Fitting a minibinder to a DUF2237 protein

The surface this binder covers combines helical side chains with neighbouring loops on a DUF2237 domain-containing protein from Thioclava. The binder has 65 residues and approaches with its strands. Every structure and binding verdict here comes from computation, with no experimental measurement behind it.

Target sequence: MQMYEAVNVLGGTLQPCSLRPRTGFFRDGSCNTCWEDSGSHTVCAIMTAEFLAWSKYVGNDLSTPRPFHDFPGLKPGDRWCLCAARFLEAVEEGCAPKVMLASTHRDALGIVPMAVLVAHAAERKER

Starting binder: KKIVVVSEDDGAELPAEIEKKIEADPKIDAVYYFILPDVKNFYVEFKDGTTEFLSVAEMEKLINQ

A model of the two together, with the target as the first chain:
């Protein structure tokens, strides 16, 4: 039961991902999870046009709004809690977005290796 | 063996003495040192496949055994 402070992939307290758009398996703005979250919506990613186009091409359309399902459609720059396996697929295809490590739930490590998360980290000071 | 420092600050470094002890420790496969707002710790991947988050003090205990 995820009662208290959830832990991020840095070993600290899980930070919010986005309230606009409102993301997360629980639609509370954080990439929190539970046993019912079979998709592991644990990776807080920053959308890019490239990732969104790829996702649409492979049958996972994140761009088109679906108001009936409380899904706003995503645009480049939006932050969103991605399924960890979908993020890893994007990495393998060379089109993965950057991720916010502080907002990525520790359980993402069950699917995505730390090396991969760090390689895509938005927090790194790499200019 | 992989040793990675993750920080927002370009000047953040792992002290050379600690780095040498990590490189010499046969139990360790990879180390990630996080120096970020509200976080300063290590994530250690051991050769037996286990992983741990360790405080600086805990890491020092580990490598000085």
């Amino acid at each position: 039961m995820q009662m208290y402070e959830a832990v991020n992939v840095l070993g600290g307290t899980l930070q919010p991902c986005s309230l606009r758009p409102r993301t997360g398996f629980f639609r509370d703005g954080s990439c929190n999870t539970c046993w019912e979250d079979s998709g592991s919506h644990t990776v807080c990613a920053i959308m890019t046009a490239e990732f969104l186009a790829w996702s649409k091409y492979v049958g996972n359309d994140l761009s088109t709004p679906r108001p009936f399902h409380d899904f706003p459609g995503l645009k480049p720059g939006d932050r969103w809690c991605l399924c960890a396996a979908r993020f890893l697929e994007a990495v393998e295809e060379g089109c993965a977005p950057k991720v916010m490590l502080a907002s990525t739930h520790r359980d993402a490590l069950g699917i995505v290796p730390m090396a991969v998360l760090v390689a895509h980290a938005a927090e790194r000071k790499e200019r | 063996k992989k040793i990675v420092v993750v920080s927002e600050d370009d000047g953040a470094e792992l002290p050379a003495e600690i780095e040498k002890k990590i490189e010499a420790d046969p139990k360790i496969d990879a180390v990630y040192y996080f120096i970020l707002p509200d976080v300063k710790n290590f994530y250690v991947e051991f050769k037996d496949g286990t992983t741990e988050f360790l405080s600086v003090a805990e890491m020092e205990k580990l490598i000085n055994q």

Each variant is compared with the incumbent, the best design so far, whose replacements it inherits.

Problem: What happens with L36V+Y43I, on the binder's second and third strands?

Solution: Predicted binding is sharply reduced, and no reliable complex emerges. Leu36 lay against the target's Leu10, and Tyr43 against its Leu109 and Met114. Shorter side chains may fail to reach this hydrophobic surface.

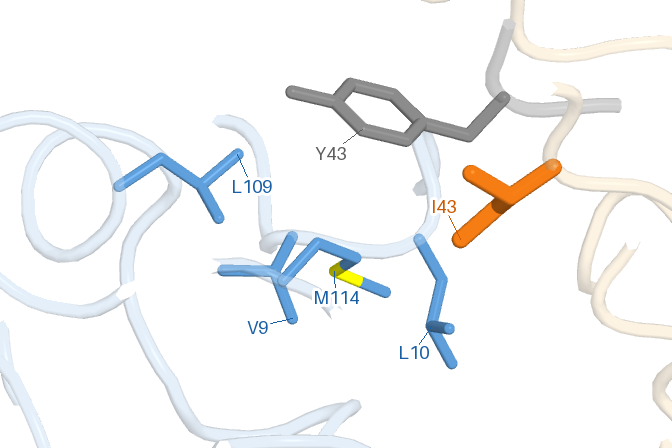
Y43I near target Leu109 and Met114, with the old side chain gray, the new one orange and target residues blue. Throughout, dashed lines are the polar contacts of just the one model drawn; the text counts only contacts that most of the models share.

Problem: How does E8M+F34H, in a loop and the second strand, fare?

Solution: The predicted loss is large, leaving the binder's placement uncertain. Glu8 only grazed the target, whereas Phe34 pressed on target Leu10 and Met114. Polar histidine may suit those greasy partners poorly, though its effect is not isolated.

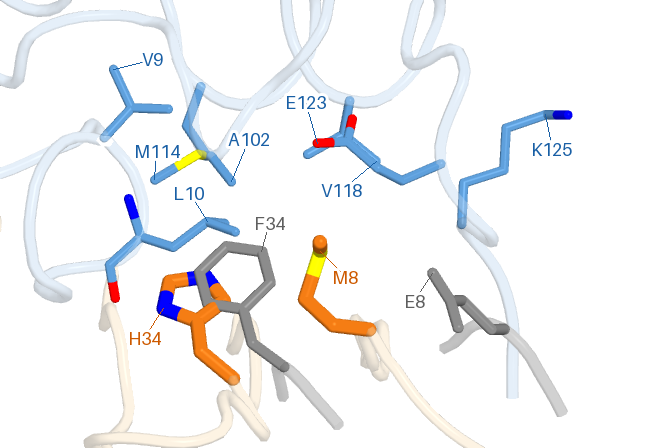
F34H and E8M with target Leu10, Met114, Glu123 and Lys125.

Problem: What does E8T do alone?

Solution: Predicted binding is essentially unchanged. Glu8 brushed target Glu123 and Lys125, and threonine brushes Arg124 instead. One marginal contact replaces another, and the starting design stays.

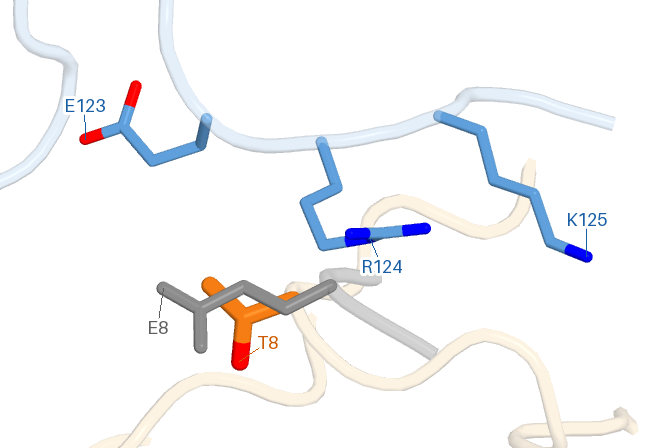
E8T beside target Glu123, Arg124 and Lys125.

Problem: What follows from L36F on the second strand?

Solution: Predicted binding is improved, making this the incumbent. Phe36 keeps leucine's contact with target Leu10 and adds Glu123. Binder Phe34 now reaches target Val118, binder Phe53 reaches Leu109, and binder Asn41 hydrogen-bonds to the target's Gly11 backbone. The larger ring seems to seat the whole sheet more snugly.

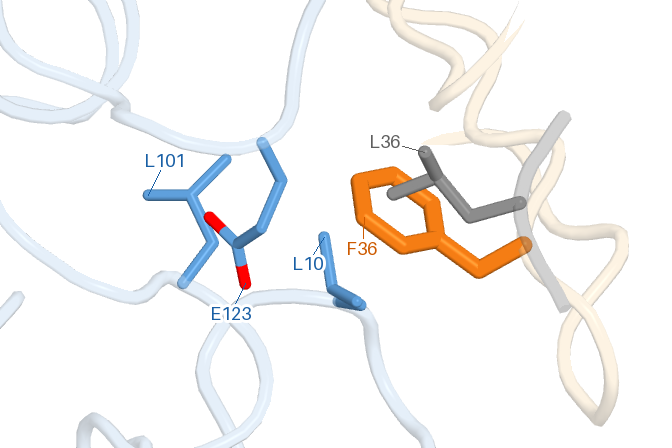
L36F among target Leu10, Leu101 and Glu123.

Problem: On that same strand, what is the effect of Y32I?

Solution: A large predicted loss follows. Tyr32 covered target Met114, Ala115 and Val118, while isoleucine only skims Met114 and Val118. Binder Val6 and Tyr43 lose contacts too. Hydrophobicity without the ring's reach appears insufficient.

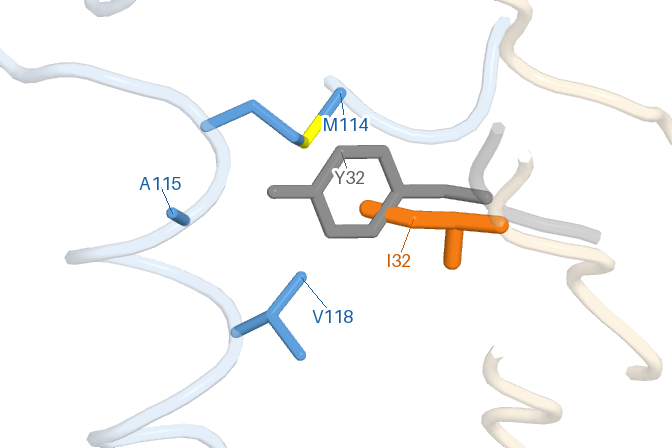
Y32I facing target Met114, Ala115 and Val118.

Problem: Where does E8L, in the loop, leave the design?

Solution: Predicted binding holds about level. Leucine rests against target Glu123 and Arg124 and makes a backbone hydrogen bond to the latter, where glutamate had only glancing contact. Extra contact need not bring a gain, and the incumbent stays.

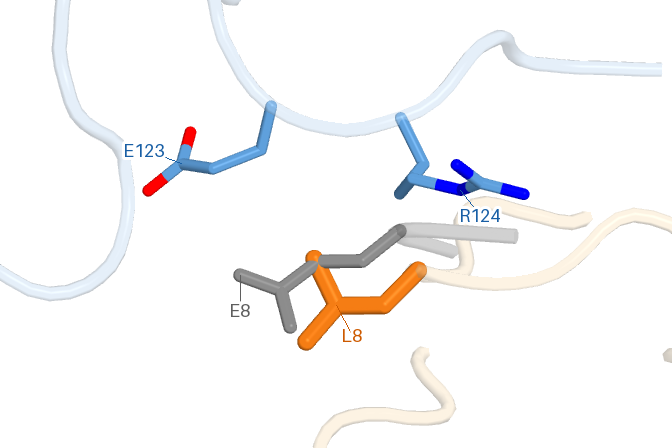
E8L next to target Glu123 and Arg124.

Problem: What comes of Y32F+F53E, on the second and fourth strands?

Solution: Predicted binding is reduced. Phe32 retains tyrosine's packing partners, though it lacks the hydroxyl. Phe53 spanned target Val9, Leu10, Gly11, Arg106 and Leu109; glutamate offers just a salt bridge to Arg106. That looks like a poor exchange, although either replacement may contribute.

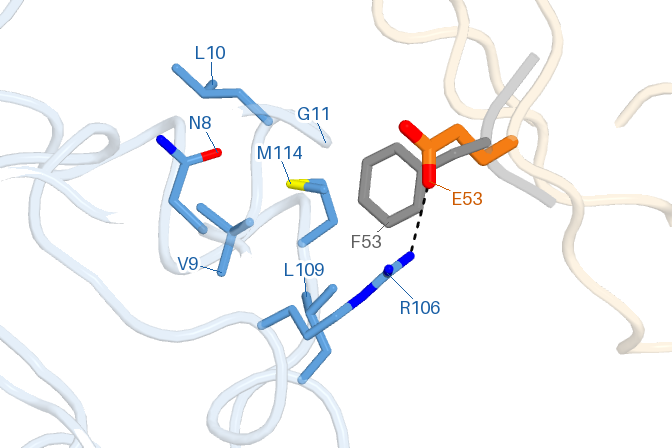
F53E near target Val9, Leu10, Arg106 and Leu109.

Problem: How does the binder respond to I3R+E13Q, in the first strand and a loop?

Solution: Predicted binding falls steeply, with no dependable docking arrangement. Ile3 scarcely met target Arg127, and Glu13 had no lasting partner, so the contacts do not explain this result.

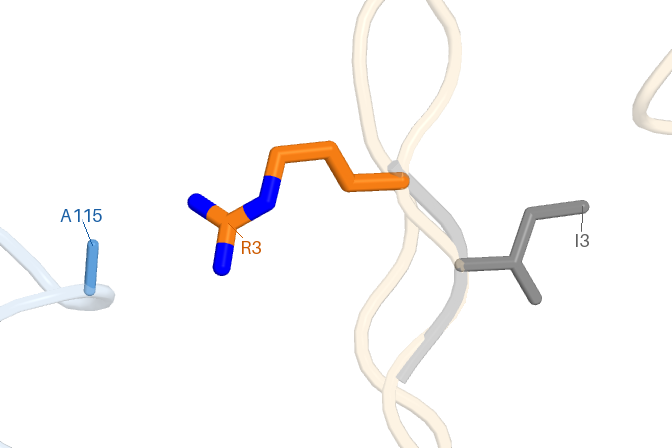
I3R overlaid on the incumbent's pose, with target Ala115.

Problem: What about V6F+E8S, in the first strand and the loop after it?

Solution: The result is a predicted loss. Val6 sat against target Val118 and Arg124; phenylalanine also spreads to Leu101 and much of the target's tail, while Ser8 only grazes Arg124. Binder Asp10 switches its salt bridge from target Lys125 to Arg124, and binder Asn41 loses its bond to Gly11. The added bulk may shift the fit.

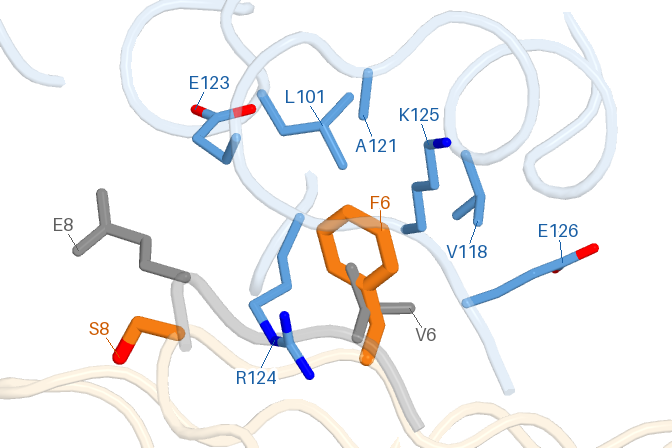
V6F and E8S with target Leu101, Val118 and Arg124.

Problem: What do the loop replacements E13K+K27S change?

Solution: Predicted binding hardly moves. Neither position engages the target steadily, before or after. Binder Asp10 loses its salt bridge to target Lys125, apparently at little cost. The incumbent stays.

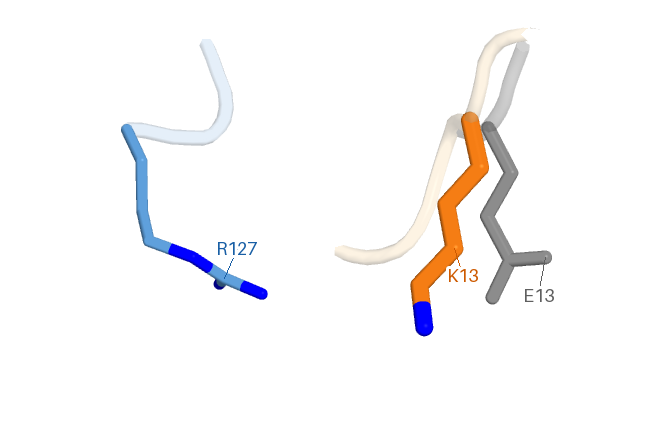
E13K with target Arg127.

Problem: How does F34L+F36L play out on the second strand?

Solution: Predicted binding is greatly reduced. Both leucines still meet target Leu10, but position 34 loses Val118 and position 36 loses Glu123. Binder Asn41's bond to target Gly11 also goes. Leucine seems too small to bridge these surfaces as the rings did.

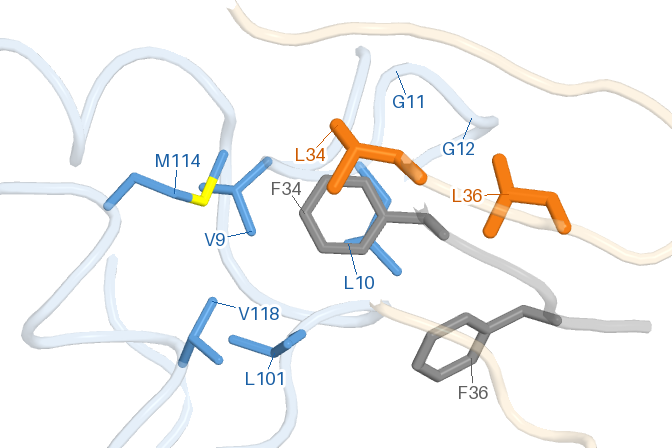
F34L and F36L around target Leu10, Met114 and Val118.

Problem: What results from F34M+F53P, on the second and fourth strands?

Solution: There is a heavy predicted loss. Met34 keeps target Leu10 but gives up Met114 and Val118, and Pro53 retains only Arg106 from phenylalanine's broad footprint. Lost hydrophobic coverage is a likely cause, and proline may also distort the strand.

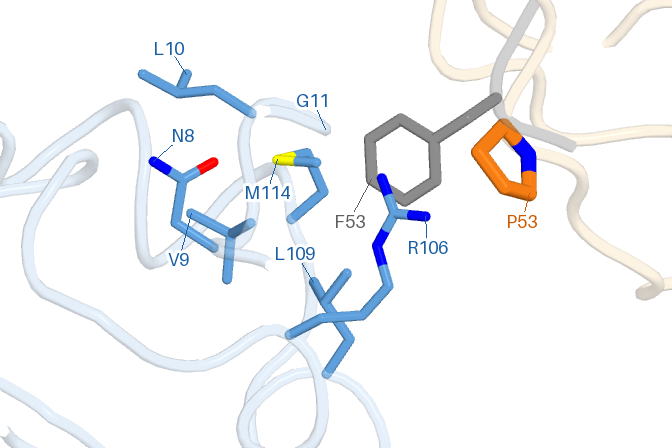
F53P opposite target Val9, Leu10, Arg106 and Leu109.

Problem: What does lengthening a loop side chain through D10E do?

Solution: Predicted binding is about the same. Asp10 made a salt bridge with target Lys125 and a backbone hydrogen bond to Arg127, and glutamate merely brushes both. These links again look dispensable, and the incumbent stays.

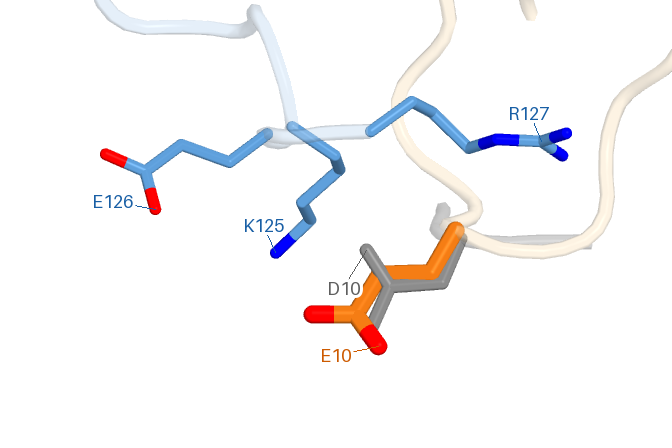
D10E alongside target Lys125, Glu126 and Arg127.

Problem: What is the outcome of V4D+D29E, on the first and second strands?

Solution: A predicted gain makes this the incumbent. Val4 leaned on target Glu126, whereas Asp4 forms a salt bridge with Arg124. Binder Val5 gains a backbone hydrogen bond to that arginine, though binder Asn41 loses its bond to Gly11. Position 29 stays out of steady contact, so the charge pair is the likelier, but unproven, explanation.

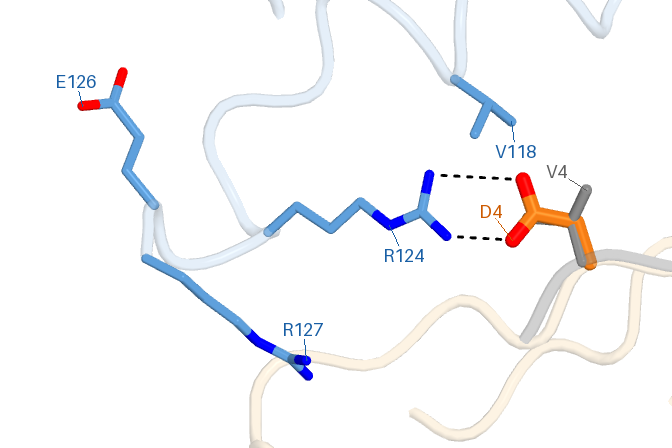
V4D with target Val118, Arg124 and Glu126.

Problem: How does Y32V+F36S, both on the second strand, compare?

Solution: Predicted binding drops drastically, and the complex cannot be placed with confidence. Tyr32 covered target Met114, Ala115 and Val118, and Phe36 met Leu10 and Glu123. Small side chains presumably leave both patches unfilled.

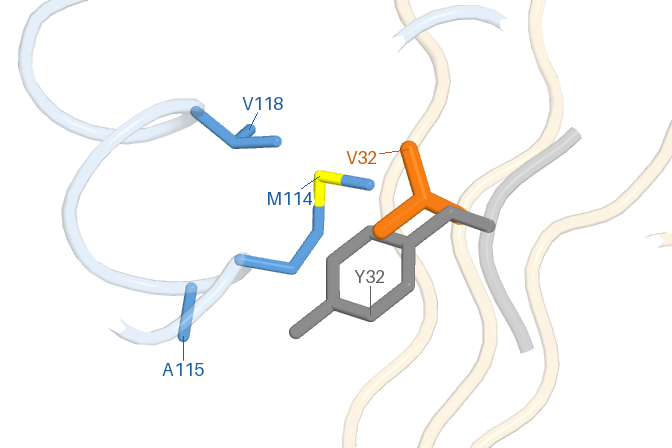
Y32V opposite target Met114, Ala115 and Val118.

Problem: What does reversing a loop charge with K27E bring?

Solution: Predicted binding is reduced. Neither lysine nor glutamate touches the target consistently, so the contacts offer no explanation.

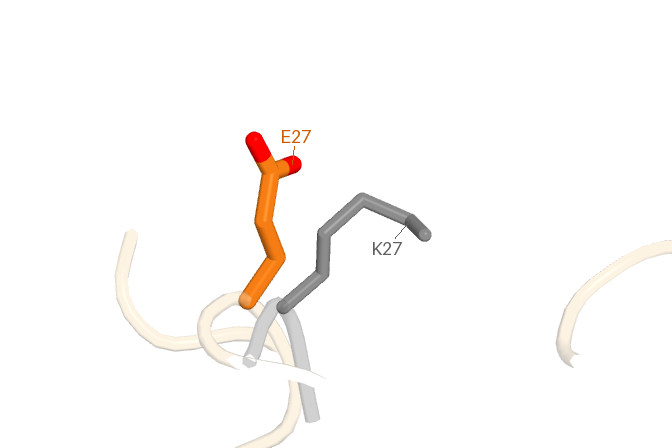
K27E, with no target residue close enough to be drawn.

Problem: What happens with E8T+E52K, in the loop and the fourth strand?

Solution: Predicted binding is improved, and this variant becomes the incumbent. Glu8 had come to rest on target Glu123; Thr8 only grazes it and Lys125. Position 52 has no steady partner either way. Binder Ser7 pairs backbones with target Lys125, binder Phe36 reaches Leu101, and binder Asn41 regains Gly11. Removing an acid beside Glu123 may help, but E8T alone was neutral in the starting design, so neither replacement can claim the gain.

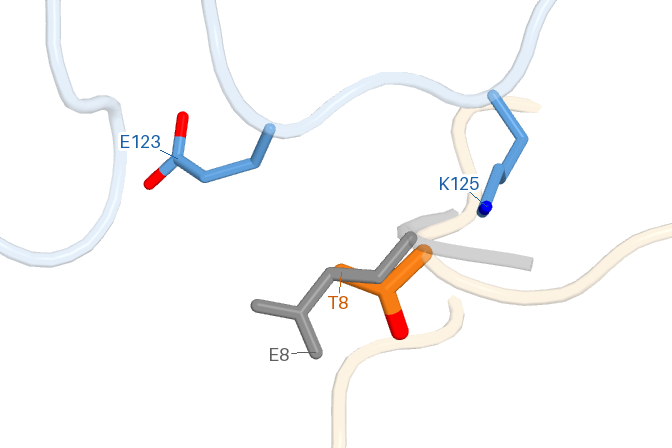
E8T near target Glu123 and Lys125.

Problem: What is the effect of T8Y+F36N, in the loop and the second strand?

Solution: The variant suffers a large predicted loss. Tyr8 settles on target Glu123, but Asn36 only skims Leu10 and Ala102, where phenylalanine engaged Leu10, Leu101 and Glu123. Backbone bonds to target Arg124 and Gly11 disappear. A small polar residue probably cannot stand in for that ring.

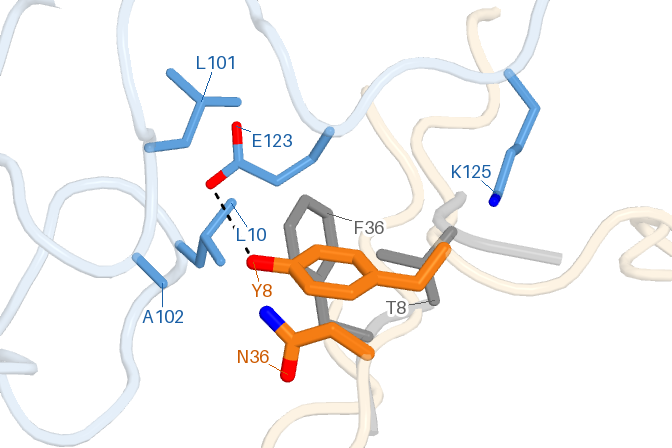
F36N and T8Y with target Leu10, Leu101 and Glu123.

Problem: How does V6N fare on the first strand?

Solution: Predicted binding is much reduced. Asparagine keeps target Val118 but loses valine's contact with Arg124. Binder Val5 and Ser7 lose their backbone bonds to the target's tail, and binder Phe36 leaves Leu101. Compact, strand-favouring valine may hold this edge in register.

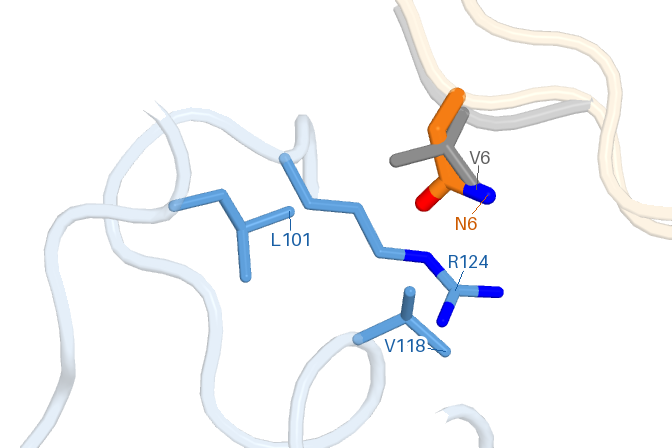
V6N among target Leu101, Val118 and Arg124.

The best design carries V4D+E8T+D29E+L36F+E52K. Its predicted binding is far better than the start's, and its interface is modelled with confidence.

Final binder: KKIDVVSTDDGAELPAEIEKKIEADPKIEAVYYFIFPDVKNFYVEFKDGTTKFLSVAEMEKLINQ

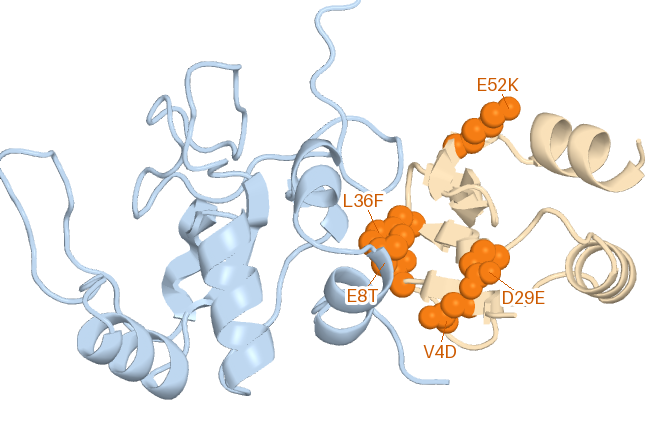
The whole final complex, with the target pale blue, the binder pale orange and side chains that differ from the start as orange spheres.

For this target, the predictions favor broad aromatic coverage. Binder Tyr32 lies over target Met114, Ala115 and Val118, also hydrogen-bonding to the Ala115 backbone. Binder Phe34, Phe36 and Phe53 gather around target Leu10 and extend to the helices, while binder Tyr43 covers Leu109 and Met114. Binder Val39 adds packing on target Leu10, and binder Asn41 bonds to the backbone of Leu10 and Gly11.

Along the target's tail, they favor compact valine at binder position 6, backbone bonds from positions 5 and 7 to target Arg124 and Lys125, and probably an acid at position 4 facing Arg124. Binder positions 8 and 10 appear more tolerant. The changes to avoid are smaller or polar replacements for the rings, bulky or polar residues at position 6, and glutamate at position 27, with the caveat that many were tested only in pairs.